# Shaping a nanobody against a bacterial DUF5666 protein

Our target was a DUF5666 domain-containing protein from bacteria.

Target sequence: MKKLLLQAAAAAMFVSAAGAAWADDIEGVIERVDVSERTLMVQGITFHTIASTDYDDGLKRFEDLREGQRVEVDFTYRDGRHFATEIELDD

Starting nanobody: QVQLVESGGGLVQAGGSLRLSCAASGFIPSIKYMAWYRQAPGKEREWVAAIEPRPSDERYADSVKGRFTISRDNAKNTVYLQMNSLKPEDTAVYYCNVLLPRGPRGLEAYWGQGTQVTVSA

Every structure and binding effect here came from computation, and none was measured.

## CDR3 and the target's Asp24–Glu27 strand

We began with Tyr33Leu and Gly106Arg, numbering each chain sequentially. The binder's Tyr33, in CDR1, lay against target Tyr77, while Gly106, in CDR3, hydrogen-bonded through its backbone to target Asp25. Against the starting design, the variant won on predicted affinity and became our template, the best design so far.

Leu33 still touched Tyr77. Arg106 stretched along target Asp25, Ile26 and Glu27, forming salt bridges with Asp25, Glu27 and Glu72. The pose shifted, giving binder Lys32 a salt bridge to target Asp24 and binder Arg105 a backbone bond to Asp25. Positive charge plausibly suited this acidic patch, though neither substitution was tested alone.

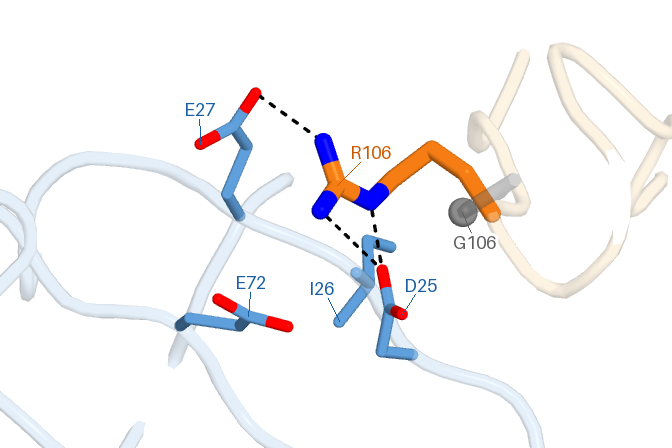
Gly106Arg beside target Asp25, Ile26, Glu27 and Glu72, with the old residue gray, the new one orange and the target blue. Each close-up shows one of several predicted models, with close polar atoms joined by dashes; some don't hold up in repeat predictions, and the text doesn't count them.

Step two combined Leu33His, Asn97Ile and Arg106Asn. Leu33 rested on target Tyr77, Asn97 grazed target Ile45, and Arg106 held the acidic patch. The predicted change in binding was a large decrease, so the template stayed. No reliable pose emerged; losing arginine's charge was one possible cause.

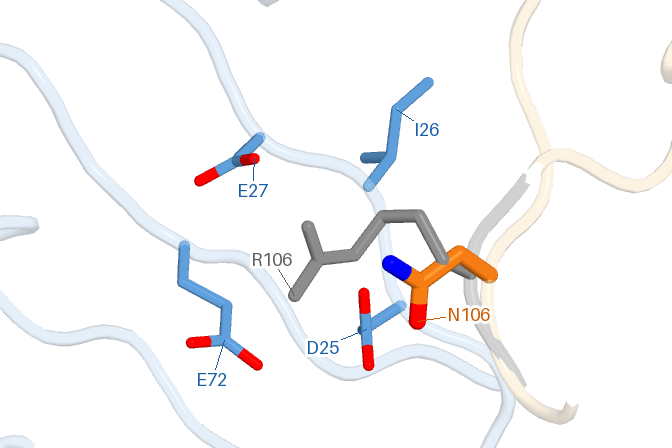
Arg106Asn laid onto the template's pose, near target Asp25, Ile26, Glu27 and Glu72.

Next came Ala50Thr, Leu107Pro and Ala109Val. Ala50 touched target Tyr77. Leu107 sat against target Asp24 and Phe75 and paired backbones with Asp25, while Ala109 touched target Ile45 and bonded through its backbone to Gln43. Computed affinity sank far below the template's, and the binder could not be placed with confidence. Proline lacks an amide hydrogen and may have disrupted the backbone pairing, but either enlarged alanine site could also have been crowded.

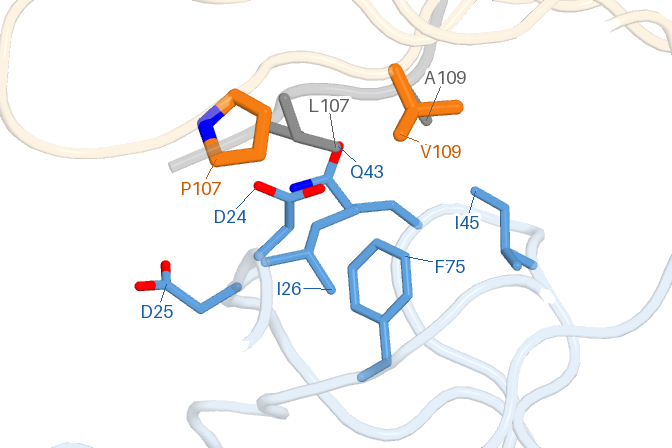
Leu107Pro and Ala109Val laid onto the template's pose, with target Asp24, Asp25, Ile26, Gln43, Ile45 and Phe75.

Step four changed only that leucine beside target Asp24 and Phe75. Introduced into the binder, Leu107Asp gave a predicted affinity that was severely compromised, with no dependable pose. Think of what it faced: a carboxylate would probably be repelled by Asp24 and make a poor partner for a phenyl ring.

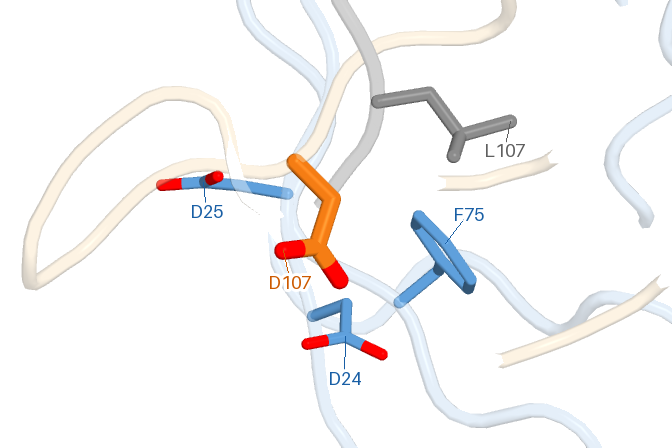
Leu107Asp with target Asp24, Asp25 and Phe75.

## CDR3 around the target's Gln43, Ile45 and Phe75

Leu99His also came alone, replacing a CDR3 side chain that leaned on target Ile45. Against the target, it made for a much worse predicted binder. There was no trustworthy structure to inspect, but the rigid imidazole may have fitted this site poorly.

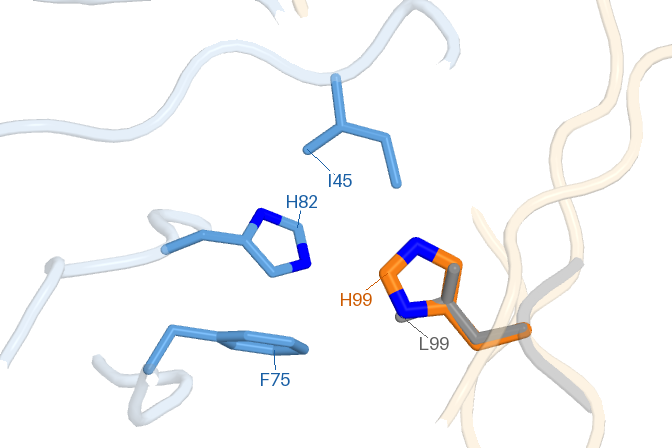
Leu99His laid onto the template's pose, near target Ile45, Phe75 and His82.

Step six paired Pro29Ser with Glu108Gln. Pro29 had no lasting target contact, and Glu108 only brushed target Gln43. Against the template, the variant roughly tied on predicted affinity and was not kept. Ser29 stayed out of contact, Gln108 hydrogen-bonded to Gln43, and binder Arg105 gained a salt bridge to target Asp74. Perhaps these polar contacts merely repaid the cost of displacing water.

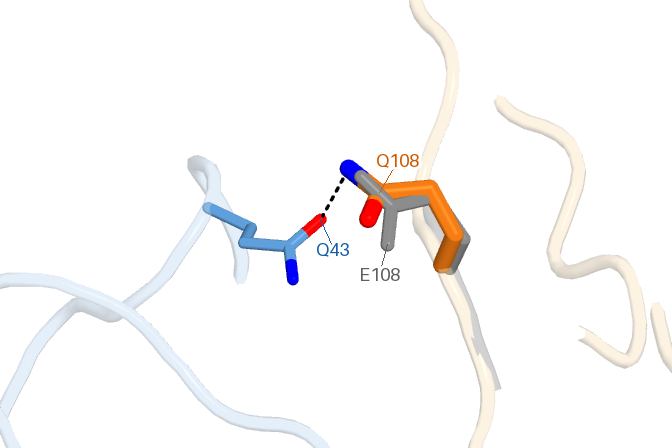
Glu108Gln with target Gln43.

Then came Leu99Val and Arg106Lys, changing the leucine on target Ile45 and the arginine on the acidic patch. Binding was predicted to fall steeply, and no convincing pose remained. Both substitutions look conservative, yet valine has less reach than leucine, and lysine cannot spread hydrogen bonds as arginine does. Either difference could have mattered.

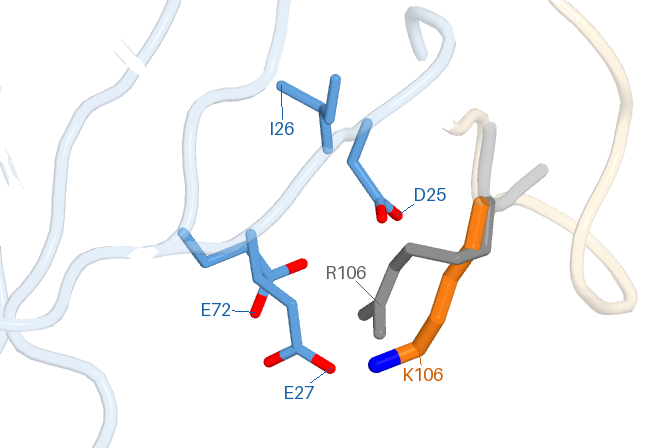
Arg106Lys laid onto the template's pose, near target Asp25, Ile26, Glu27 and Glu72.

Step eight was Leu107Val alone, at the position touching target Asp24 and Phe75. The variant's modelled affinity rose above the template's, and we carried it forward. Valine kept both contacts and the backbone bond to target Asp25. Its branched side chain favors an extended backbone, which may have steadied that pairing. Binder Arg105 also reached target Asp74, although that bridge had appeared in step six without a net benefit.

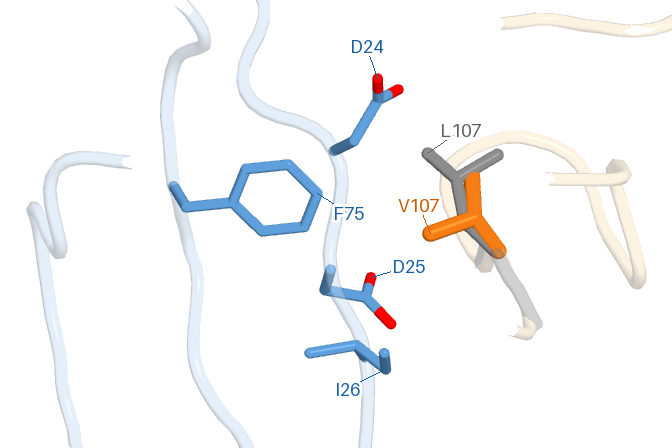
Leu107Val with target Asp24, Asp25, Ile26 and Phe75.

## CDR1 and CDR3 around the target's Asp24 and Tyr77

Step nine brought Lys32Arg, Pro101Leu and Glu108Gln. Lys32 formed a salt bridge with target Asp24, Pro101 had no steady partner, and Glu108 skimmed target Gln43. Introduced together, they improved the predicted affinity, and all three entered the template.

The binder's Arg32 kept the bridge and also pressed against Asp24. Leu101 made no stable contact, and Gln108 scarcely met Gln43. Elsewhere, binder Trp47 gained contact with target Asp79, while binder Glu44 lost its packing against the target's own Arg32. A closer fit at Asp24 may have helped, but we could not separate the contributions.

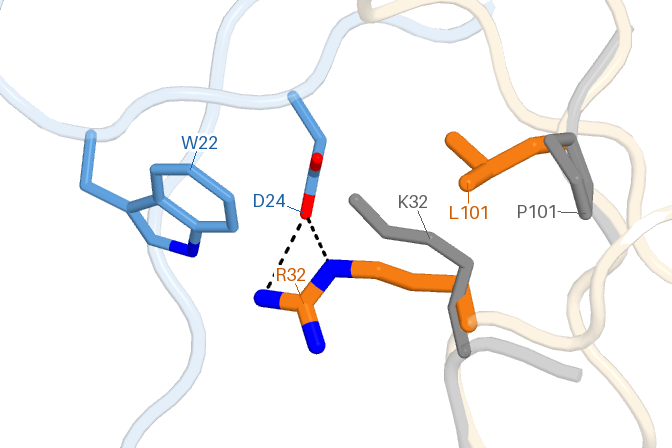
Lys32Arg and Pro101Leu with target Trp22 and Asp24.

Arg32Thr, Leu33Asn and Asn97Asp followed. Binder Arg32 held target Asp24, Leu33 met target Tyr77, and Asn97 lightly touched target Ile45. The set made for a far weaker binder in the prediction, with no settled pose. Removing a positive charge, adding a negative one and giving up a hydrophobic contact could each have hurt.

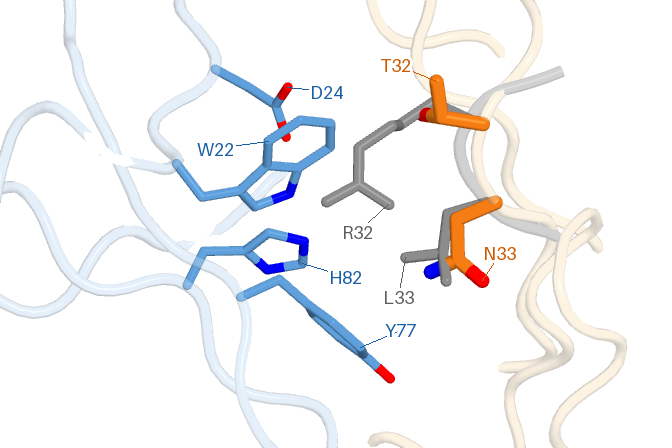
Leu33Asn and Arg32Thr laid onto the template's pose, with target Trp22, Asp24, Tyr77 and His82.

Step eleven combined Met34Ser, Leu99Phe and Val107Leu. Met34 had no regular target contact, Leu99 lay on target Ile45, and Val107 by now touched target Asp24, Ile26 and Phe75. Against the template, the variant lost heavily on predicted affinity and had no reliable pose. Leucine at 107 had supported a pose before, so suspicion also fell on the bulky phenylalanine and on losing Met34, which usually fills a nanobody's core.

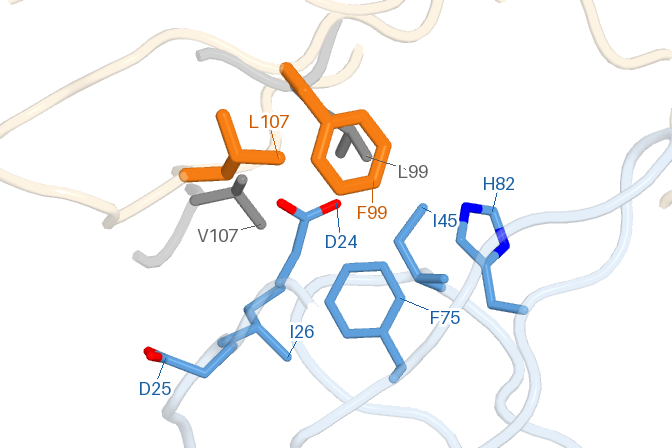
Val107Leu and Leu99Phe laid onto the template's pose, with target Asp24, Asp25, Ile26, Ile45, Phe75 and His82.

Next were Leu33Arg and Arg106Pro, replacing the leucine on target Tyr77 and the arginine bridging target Asp25, Glu27 and Glu72. The computed change in binding was a sharp decrease, with the placement left uncertain. Proline would remove those bridges and constrain the loop, while arginine at 33 may have been too long for its site.

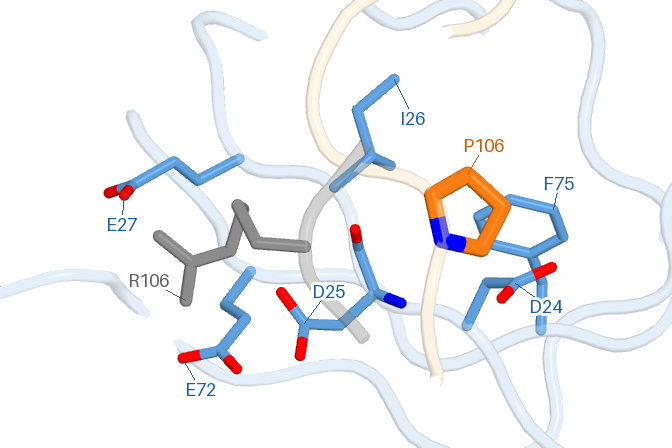
Arg106Pro laid onto the template's pose, with target Asp24, Asp25, Ile26, Glu27, Glu72 and Phe75.

## CDR2 and CDR3 along the target's Asp74–His82 stretch

Step thirteen made Glu52Val, Arg54Ala and Pro55Asp in CDR2. None of the old residues held a steady target contact in the template. Predicted affinity climbed above the template's, and all three substitutions were kept.

Val52 settled against target Tyr77, while Ala54 and Asp55 found no lasting partners. Binder Arg45 gained a hydrogen bond to the backbone of target Gly44, and binder Arg59 packed against target Asp79. A small hydrophobic group beside the tyrosine ring was an attractive explanation, though a reshaped loop could also have contributed.

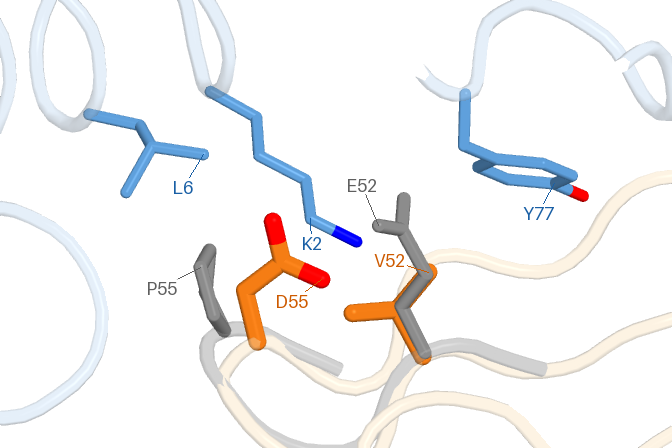
Glu52Val and Pro55Asp, with the old binder laid onto the new pose and target Lys2, Leu6 and Tyr77 drawn.

Then came Val52Ile, Arg105Glu and Ala109Ile. Val52 touched target Tyr77, and Ala109 met target Gln43 and Ile45. Arg105 bonded to the backbones of target Ala23 and Asp25 and formed salt bridges with Asp25 and Asp74. With these in the binder, expected affinity was badly compromised, and no credible pose emerged. Reversing a charge between two aspartates was a likely cause, although either isoleucine might have been too large.

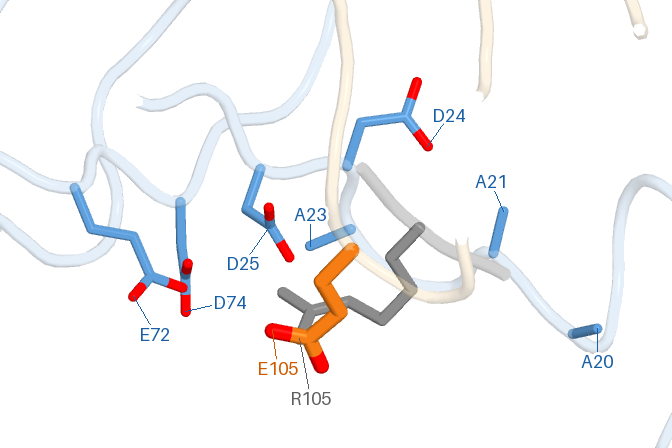
Arg105Glu laid onto the template's pose, with target Ala20, Ala21, Ala23, Asp24, Asp25, Glu72 and Asp74.

Step fifteen paired Arg59Asn with Leu99Glu. Arg59 lay against target Asp79 in a salt bridge, and Leu99 still rested on target Ile45. Against the target, the pair made for a better predicted binder, which became the template.

Asn59 gave up the bridge but fitted against target Asp79 and Gly80. Glu99 packed against a different partner, target His82, and hydrogen-bonded to it, while binder Val107 lost touch with target Ile26. Recall that variants with histidine, valine or phenylalanine at 99 had all fared poorly. Glutamate, flexible and able to accept hydrogen bonds, may have engaged His82 as they could not, though it was never tested alone.

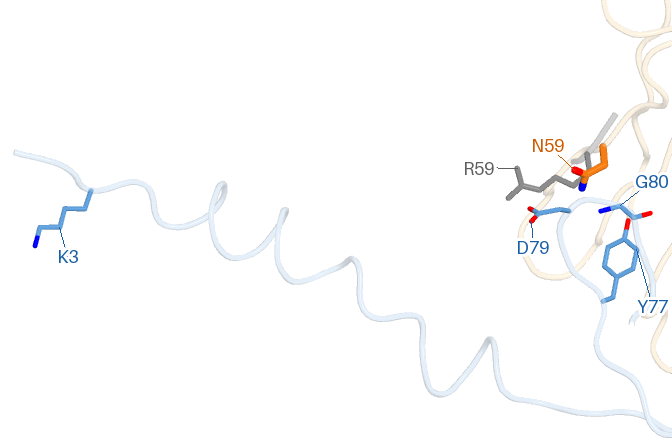
Arg59Asn with target Lys3, Tyr77, Asp79 and Gly80.

Step sixteen tried Leu33Arg with Arg105Tyr. Leu33 sat on target Tyr77, and Arg105 engaged target Ala23, Asp25 and Asp74. Against the template, the variant lost by a wide margin on computed affinity and could not be positioned reliably. Tyrosine could not replace the salt bridges, but Leu33Arg had also appeared in an earlier loss, so either might have been responsible.

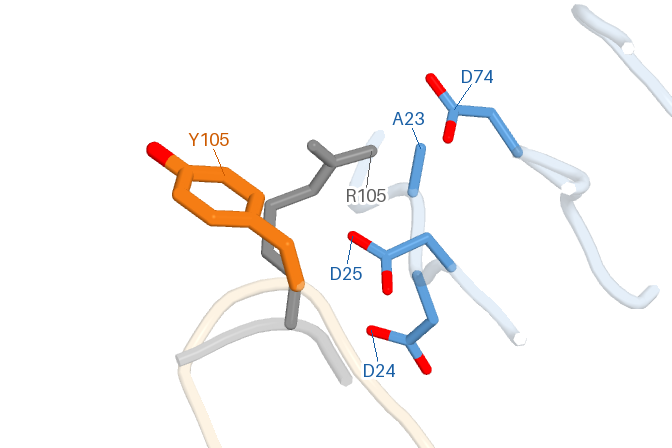
Arg105Tyr laid onto the template's pose, with target Ala23, Asp24, Asp25 and Asp74.

Arg105Ser and Ala109Ser changed that same arginine, between target Asp25 and Asp74, and the alanine beside target Gln43 and Ile45. The predicted effect on binding was a large drop, again without a dependable pose. Serine at 105 probably lacked the necessary reach and charge, and a hydroxyl at 109 may have suited Ile45 less well than a plain methyl group.

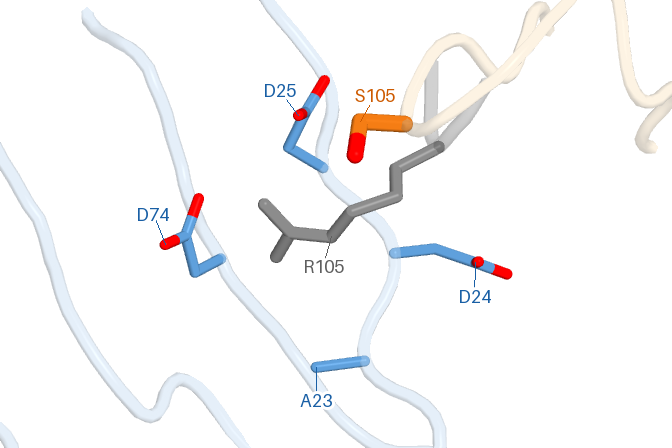
Arg105Ser laid onto the template's pose, with target Ala23, Asp24, Asp25 and Asp74.

## The whole interface

The best design was the template from step fifteen, with a confidently modelled interface and far better predicted binding than the start. It carried Lys32Arg, Tyr33Leu, Glu52Val, Arg54Ala, Pro55Asp, Arg59Asn, Leu99Glu, Pro101Leu, Gly106Arg, Leu107Val and Glu108Gln.

Final nanobody: QVQLVESGGGLVQAGGSLRLSCAASGFIPSIRLMAWYRQAPGKEREWVAAIVPADSDENYADSVKGRFTISRDNAKNTVYLQMNSLKPEDTAVYYCNVELLRGPRRVQAYWGQGTQVTVSA

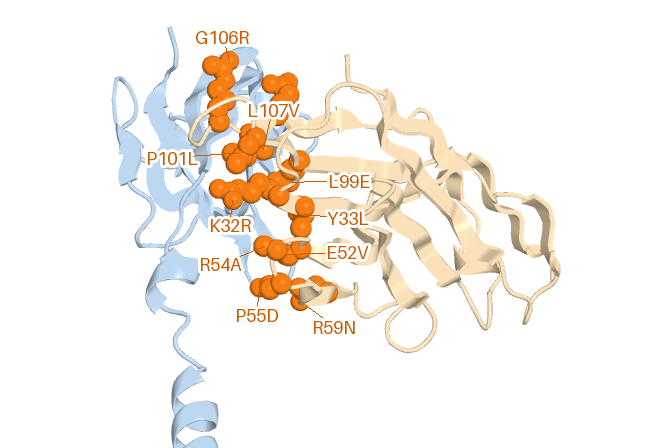
The final complex, with the target pale blue, the binder pale orange and side chains that differ from the start as orange spheres.

So what did this target want? The predictions favored arginines at binder positions 32, 105 and 106, facing target Asp24, Asp25, Glu27 and Asp74. They favored valine at 107, touching target Phe75 and pairing backbones with Asp25, and aliphatic side chains at 33 and 52 against target Tyr77. Glutamate at 99, by target His82, was favored together with asparagine at 59, by target Asp79 and Gly80. Binder Gln108, Ala109 and Trp111 covered target Gln43 to Ile45, while framework Glu44 and Trp47 met target Arg32 and Gly80.

The clearest things to avoid, because each was tested alone, were aspartate at 107 and histidine at 99. More tentatively, since these changes came in groups, the predictions argued against replacing the three arginines, putting proline at 106 or 107, placing a strongly polar residue at 33, or enlarging Ala109.